Researcher: The target is a bacterial plasmid stabilization protein, and the site is a mostly helical surface that mixes hydrophobic side chains with lysines. The binder is a nanobody.

Target sequence: MEITFYPSFIKSFKKKIKNDKSLIIHFQEKLDIFKENPYDTRLKTHKLTGKLKDMYSFSISYDIRIIFSFYEKDKVIFEDVGTHDEVY

Starting nanobody: QVQLQESGGGLVQPGGSLRLSCAASGSEFSITAIGWYRQPPGKQREWVATIYVADLAEYADSVKGRFAISRDNAKNTVYLQMNDLKPEDTAVYYCNAEEGDVQSWGQGTQVTVSS

Modelled complex:
């Protein structure tokens, strides 16, 4: 699984996650799971609708989700991260 | 307290390559943001690159495509692979660890790019 981090993701990561040790640990743990299987049930991955209909999200904590899309079968783009209200 | 030790500097010809190492001791290395900064002769220190968790990394525009930062959590070490070196890359290179508002700095390693 190859992951590309878009500038929008990096900006949100630095704002919301970078200085929060708990969220950093959750991000690392979920990213390791994601690299093995992006549909692992622990991630609660689902396809989005509306404006984001070609995108997916997965959970890194109770209220923080990553928005991603597939570029190819094993290649993904991380597009944003934040709470439900921040990313939808 | 985090201690940082840089190594791998030296004299290299233009177009050459060097790999710098930043060995860290103590604390939560695997989740700590580690950066490289440089101070050219007679100039202020400038940011070069930072690696966050996993492979998430950022680079200054002046080094994009030529430098690559990487992390080996088993060795508590961050590397800066510097390719296609130019005279303007001549500087003392420092690594830096960020934990929230706290920063730790290494002693620096000299890189000189000259004919």
């Amino acid at each position: 699984m190859e992951i590309t981090f878009y500038p929008s993701f990096i900006k949100s990561f630095k704002k919301k996650i970078k200085n929060d040790k708990s969220l950093i640990i959750h991000f690392q743990e979920k990213l390791d799971i994601f690299k093995e299987n992006p549909y692992d049930t622990r991630l609660k991955t689902h396809k989005l609708t509306g404006k984001l209909k070609d995108m997916y999200s997965f959970s890194i904590s109770y209220d923080i989700r990553i928005i991603f899309s597939f570029y190819e079968k094993d290649k993904v783009i991380f597009e944003d991260v934040g709470t439900h209200d921040e990313v939808y | 307290q985090v201690q940082l030790q840089e190594s791998g500097g030296g004299l290299v010809q233009p177009g050459g390559s060097l790999r710098l190492s930043c060995a860290a001791s103590g604390s939560e290395f695997s989740i700590t943001a580690i950066g490289w900064y440089r101070q050219p002769p007679g100039k202020q220190r400038e940011w070069v690159a930072t690696i966050y968790v996993a492979d998430l990394a950022e680079y200054a525009d002046s080094v994009k495509g030529r430098f690559a930062i990487s992390r080996d959590n088993a060795k508590n070490t961050v590397y800066l692979q510097m390719n296609d070196l130019k005279p303007e890359d001549t500087a003392v290179y420092y690594c830096n660890a960020e934990e929230g508002d706290v920063q730790s700095w290494g002693q620096g390693t000299q890189v000189t790019v000259s004919s």

How do the two meet?

Modeller: The structures and outcomes here are all computed predictions, with no experimental test behind them. Numbering runs sequentially along each chain, not by an antibody scheme.

In the nanobody's CDR2 loop, Y52, V53 and L56 gather around target F13, and E58 forms a salt bridge with target K14. In CDR1, I31 rests against target K21, I24 and I25, while E28 pairs with K21. In CDR3, E98 pairs with target K18. This design is the first template, and a candidate replaces the template only by outperforming it.

Researcher: What does Y52->W do in CDR2?

Modeller: Predicted affinity decreases sharply. The tyrosine lies against target F13, K14 and K18, whereas the tryptophan candidate has no reliable bound arrangement. The larger double ring may not fit among those side chains.

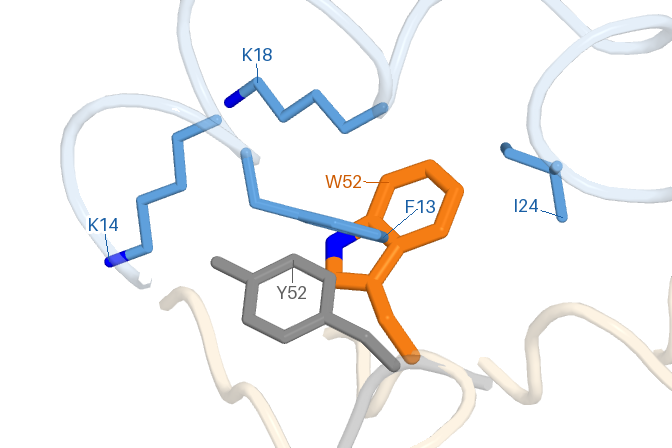
Y52->W, with the old side chain in gray, the new one in orange, and target F13, K14, K18 and I24 in blue. The close-ups each come from a single predicted structure, whose polar contacts are dashed; the discussion ignores those that don't recur across predictions.

Researcher: And V53->S, next door?

Modeller: Predicted binding is about the same, so valine stays. Valine touches target F13, I24 and F27, while serine sits against Q28. The backbone of binder S30 gains a hydrogen bond to that glutamine, and binder I31 loses target I25. The new polar contact may offset the lost hydrophobic ones.

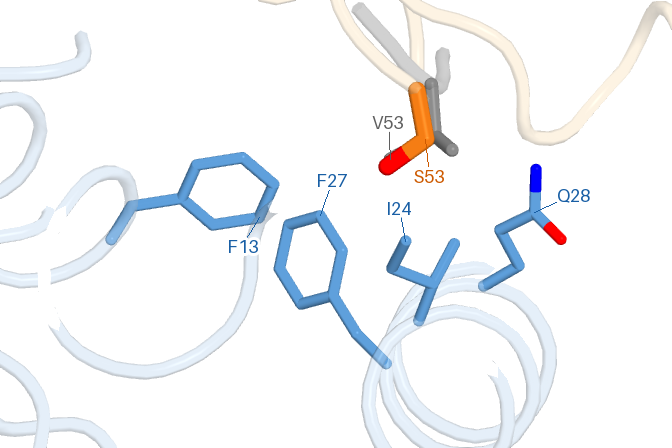
V53->S beside target F13, I24, F27 and Q28.

Researcher: How does L56->E fare, further along CDR2?

Modeller: It underperforms badly in silico. Leucine nestles among target F5, I10 and F13, and with glutamate the nanobody cannot be placed with confidence. Burying a charge in that oily patch is probably costly.

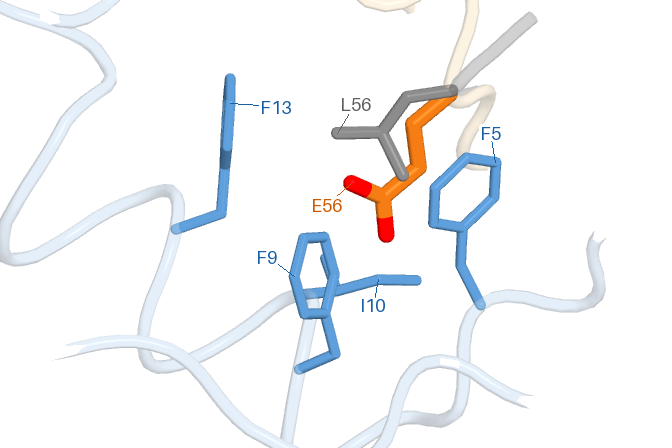
L56->E laid onto the template's pose, with target F5, F9, I10 and F13.

Researcher: What about Y52->T?

Modeller: Predicted binding is much weaker, and no dependable complex emerges. Threonine keeps a hydroxyl but is probably too short to replace a ring that spans target F13, K14 and K18.

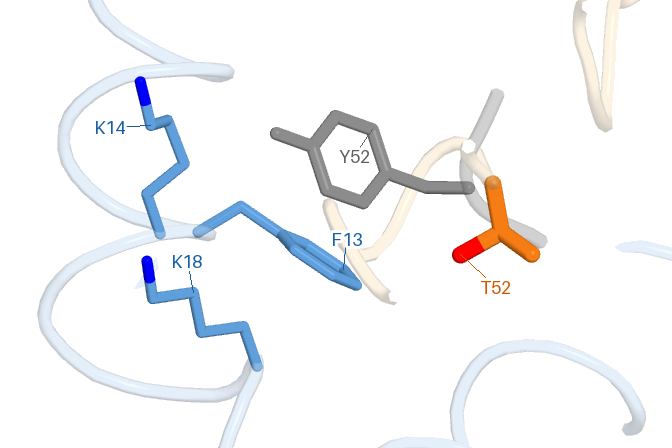
Y52->T with target F13, K14 and K18.

Researcher: In CDR3, what comes of E98->D?

Modeller: Predicted affinity is essentially unchanged, and the template keeps glutamate. Aspartate is one carbon shorter but still forms the salt bridge with target K18, so this pairing seems to tolerate either length.

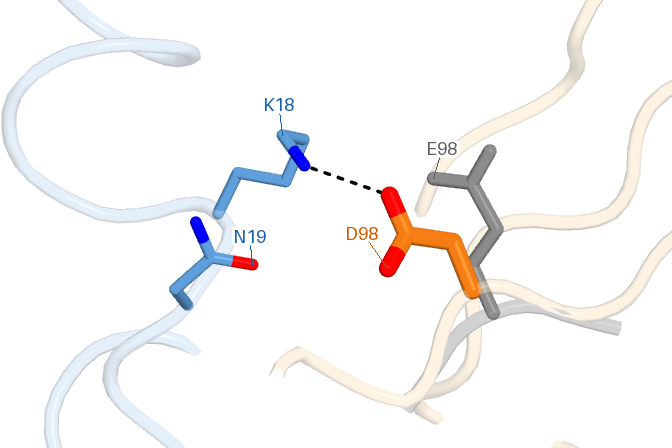
E98->D near target K18 and N19.

Researcher: How does L56->Y compare with the template?

Modeller: It is predicted to impair binding severely. Where leucine fits against target F5, I10 and F13, tyrosine yields no trustworthy pose. The patch has aromatic rings of its own, but a rigid ring with a polar tip may be the wrong shape for it.

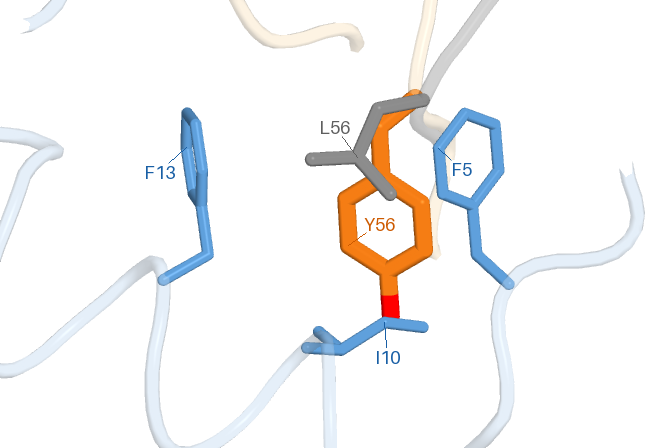
L56->Y overlaid on the template's pose, beside target F5, I10 and F13.

Researcher: What happens with Y52->F + V53->L?

Modeller: Predicted affinity decreases steeply. The original pair covers target F13, K14, K18, I24 and F27, and the new pair has no convincing placement. Either the missing hydroxyl or the bulkier leucine could be responsible, and this candidate cannot separate them.

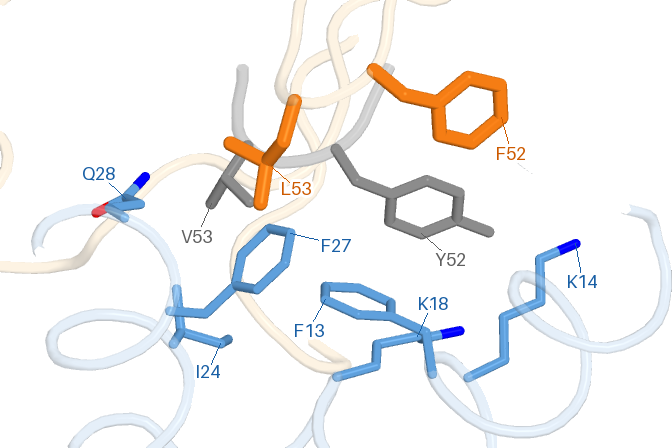
Y52->F + V53->L among target F13, K14, K18, I24, F27 and Q28.

Researcher: And A54->L, also in CDR2?

Modeller: This candidate underperforms in silico by a wide margin. Alanine only grazes target L31, and with leucine the binding mode becomes uncertain. A branched, nonpolar side chain may be hard to accommodate here, though there are no new contacts to show why.

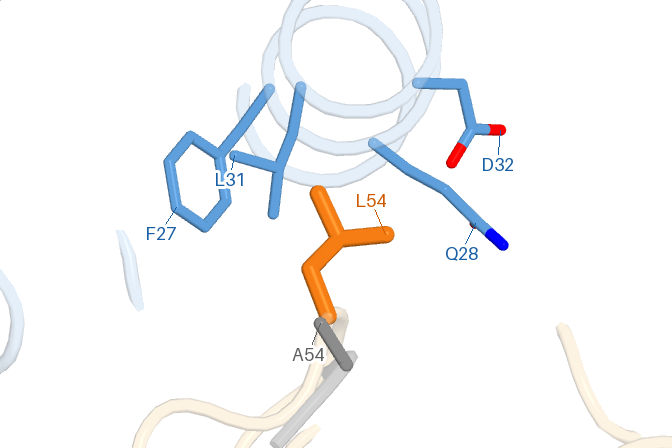
A54->L facing target F27, Q28, L31 and D32.

Researcher: What does L56->M give?

Modeller: Predicted affinity increases, and M56 enters the template. Methionine retains leucine's contacts with target F5, I10 and F13 and also reaches F9. Its flexible, unbranched, nonpolar chain probably follows this patch in a way that charged glutamate and rigid tyrosine cannot.

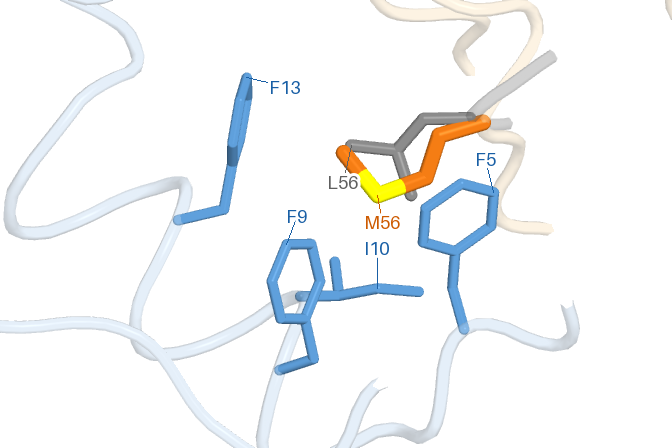
L56->M with target F5, F9, I10 and F13.

Researcher: What about A57->I, its CDR2 neighbour?

Modeller: Predicted binding holds about level, so the change is not kept. Both residues merely brush target I10. Elsewhere, binder T32 gains target I24 and binder M56 gains F27, but binder I31 and V53 lose I24, and binder E28 loses its salt bridge to K21. These shifts may cancel out.

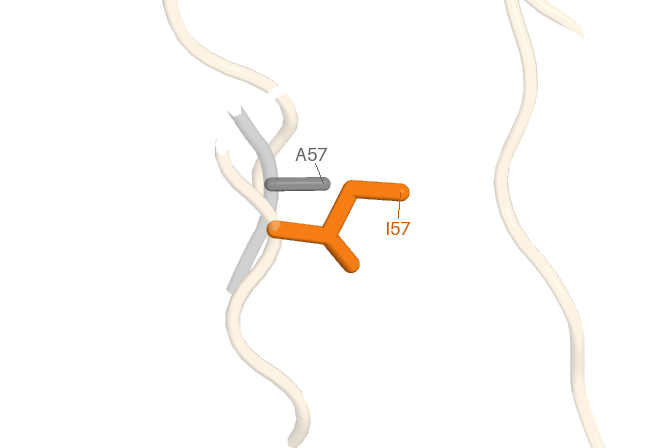
A57->I, with no target residue close enough to be drawn.

Researcher: And G100->E in CDR3?

Modeller: It performs much like the template in silico, and glycine stays. Glycine skims target N19, and glutamate skims both N19 and K21. No salt bridge forms with that lysine, which may be why the added charge makes little difference.

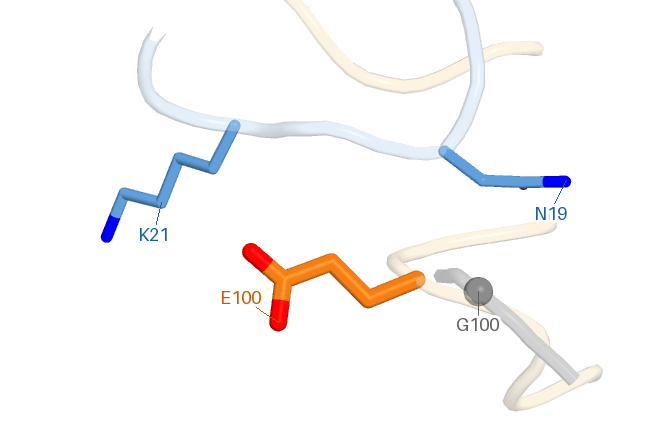
G100->E near target N19 and K21.

Researcher: Back in CDR2, how does V53->G fare?

Modeller: Predicted binding is weaker. In this template, valine touches target F13, I24, F27 and Q28, while glycine hardly reaches the last two. The backbone of binder S30 bonds to Q28, as it does with serine at 53, but without a side chain there, that apparently falls short.

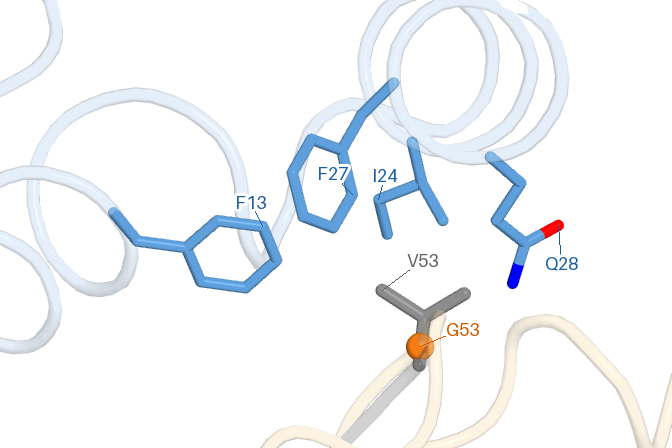
V53->G beside target F13, I24, F27 and Q28.

Researcher: What is the result of Y52->F + A54->Q?

Modeller: Predicted affinity hardly moves, so the template stands. Phenylalanine preserves the ring's contacts with target F13, K14 and K18. Alanine rests on target F27 in this template, and glutamine adds L31 and a hydrogen bond to K35. Both changes could be neutral, or a gain could mask a loss. Since phenylalanine is tolerated here, leucine looks the likelier problem in Y52->F + V53->L.

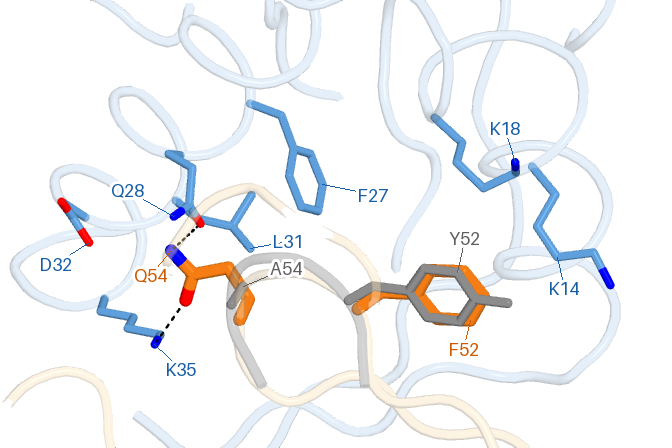
Y52->F + A54->Q with target K14, K18, F27, Q28, L31, D32 and K35.

Researcher: How about E58->L in CDR2?

Modeller: It is predicted to impair binding greatly. Glutamate lies along target I10 and K14 and pairs with the lysine's charge, while the leucine candidate finds no well-defined position. Leucine could offer packing but no salt bridge, which suggests that the charge matters.

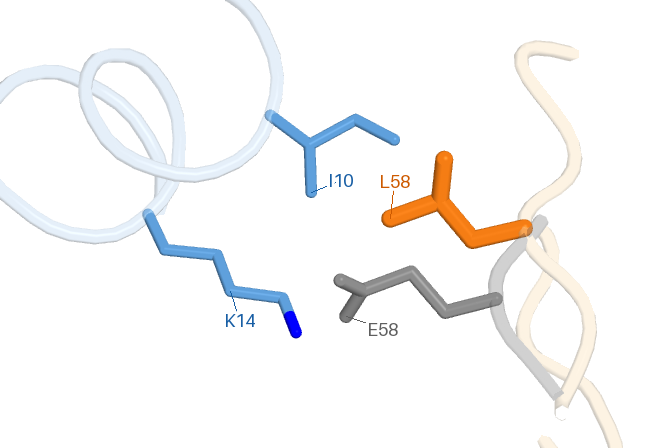
E58->L next to target I10 and K14.

Researcher: What do Y52->I + G100->P do, in CDR2 and CDR3?

Modeller: Together they underperform in silico. Isoleucine keeps target F13 and K14 but loses K18, although binder M56 gains target F27. Proline, like glycine, scarcely meets target N19. Losing the ring is a plausible cause, but proline's constraint on the backbone could contribute.

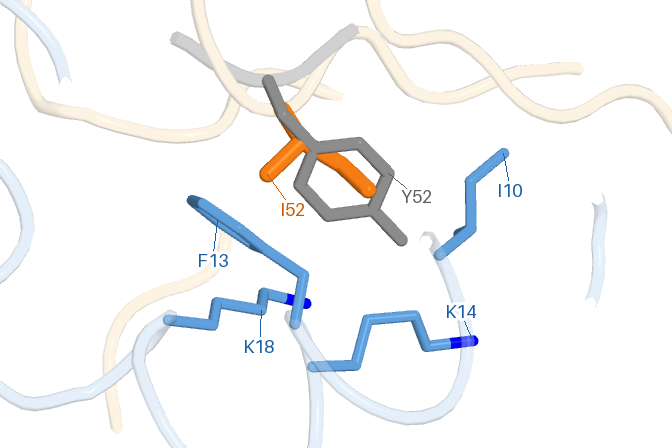
Y52->I with target I10, F13, K14 and K18.

Researcher: And A54->Q + A57->I?

Modeller: The pair outperforms the template in silico, and both are carried forward. Alanine at 54 touches target F27, whereas glutamine lies against F27, Q28 and L31 and hydrogen bonds to D32, K35 and the backbone of Q28. Its amide can both donate and accept hydrogen bonds, which suits this polar edge. Position 57 still only brushes target I10. Because A57->I alone is neutral, glutamine probably drives the gain, though it may need the isoleucine alongside.

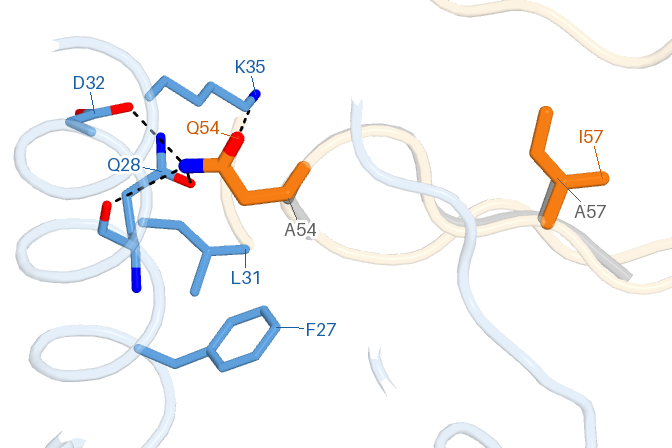
A54->Q + A57->I with target F27, Q28, L31, D32 and K35.

Researcher: What does Y52->I do alone on this template?

Modeller: Predicted binding is far weaker. Isoleucine holds target F13 and K18 but loses K14. Binder V53 loses target I24, and binder Q54 loses its hydrogen bonds to D32 and the Q28 backbone. New contacts from binder A33, Q54 and M56 to target K18, F5 and F27, respectively, do not compensate. The ring may help position the whole loop.

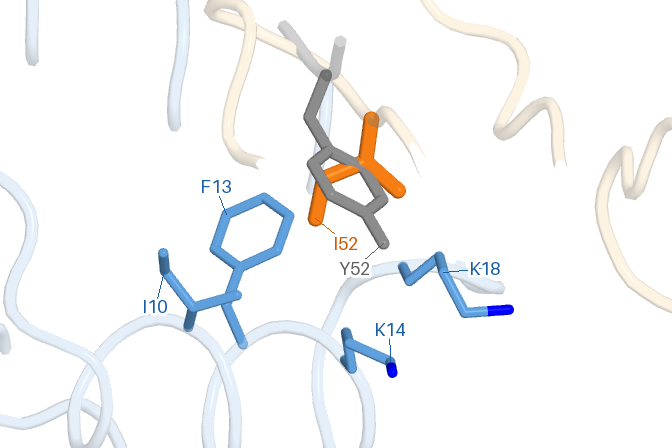
Y52->I beside target I10, F13, K14 and K18.

Researcher: In CDR1, what about T32->V?

Modeller: It is predicted to improve binding, and V32 joins the template. Threonine has no consistent contact, while valine settles against target K18 and I24. Swapping a hydroxyl for a methyl probably suits the isoleucine and the lysine's hydrocarbon stem. Binder Y52 also gains target I10, and binder M56 gains F27. The gain comes even though binder I31 and V53 lose target I24 and binder E28 loses its salt bridge to K21.

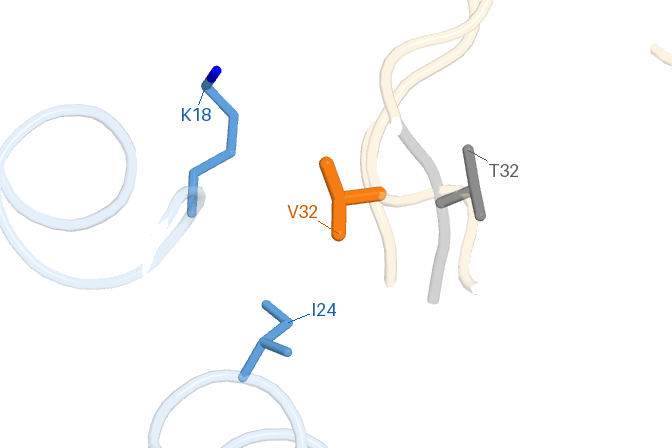
T32->V with target K18 and I24.

Researcher: How does V53->P fare in CDR2?

Modeller: Predicted affinity decreases greatly, so valine stays. Valine meets target F13, F27 and Q28, while proline meets F13 and I24. Binder V32 loses both its contacts and binder Y52 loses target I10, although binder I31 picks up K21 and I24 and the backbone of binder S30 bonds to Q28. Proline's rigid backbone may alter how both loops sit.

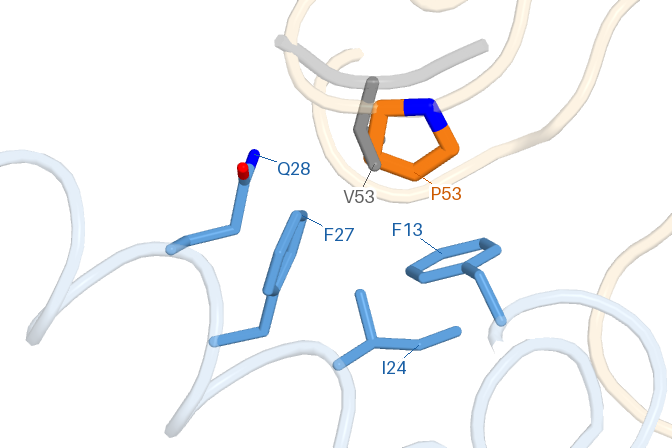
V53->P among target F13, I24, F27 and Q28.

Researcher: Which design is best overall?

Modeller: The one carrying T32->V + A54->Q + L56->M + A57->I. Its predicted binding is much stronger than the starting nanobody's, and its interface is modelled with confidence.

Final sequence: QVQLQESGGGLVQPGGSLRLSCAASGSEFSIVAIGWYRQPPGKQREWVATIYVQDMIEYADSVKGRFAISRDNAKNTVYLQMNDLKPEDTAVYYCNAEEGDVQSWGQGTQVTVSS

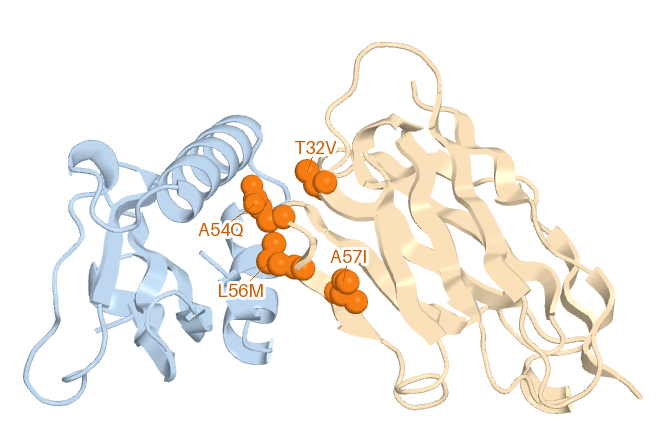
The whole final complex, with the target in pale blue, the binder in pale orange and the side chains that differ from the start as orange spheres.

Researcher: What does this target want from a binder?

Modeller: The predictions favor a hydrophobic centre with polar contacts around it, carried mainly by CDR2. At binder position 52, they favor a single aromatic ring across target I10, F13, K14 and K18. Position 56 does best with flexible methionine among target F5, F9, I10, F13 and F27. Position 53 suits a small side chain, either valine against target F13, F27 and Q28 or, on the starting design, serine.

Around that centre, they favor glutamine at 54, hydrogen bonding to target Q28, D32 and K35, with I57 as a companion of uncertain value. They also favor small, nonpolar valine at 32 against target K18 and I24, and acidic residues at 58 and 98 to pair with target K14 and K18, respectively.

The predictions argue against tryptophan, threonine or isoleucine at 52, glycine, proline and possibly leucine at 53, leucine at 54, glutamate or tyrosine at 56, and trading the charge at 58 for a nonpolar side chain.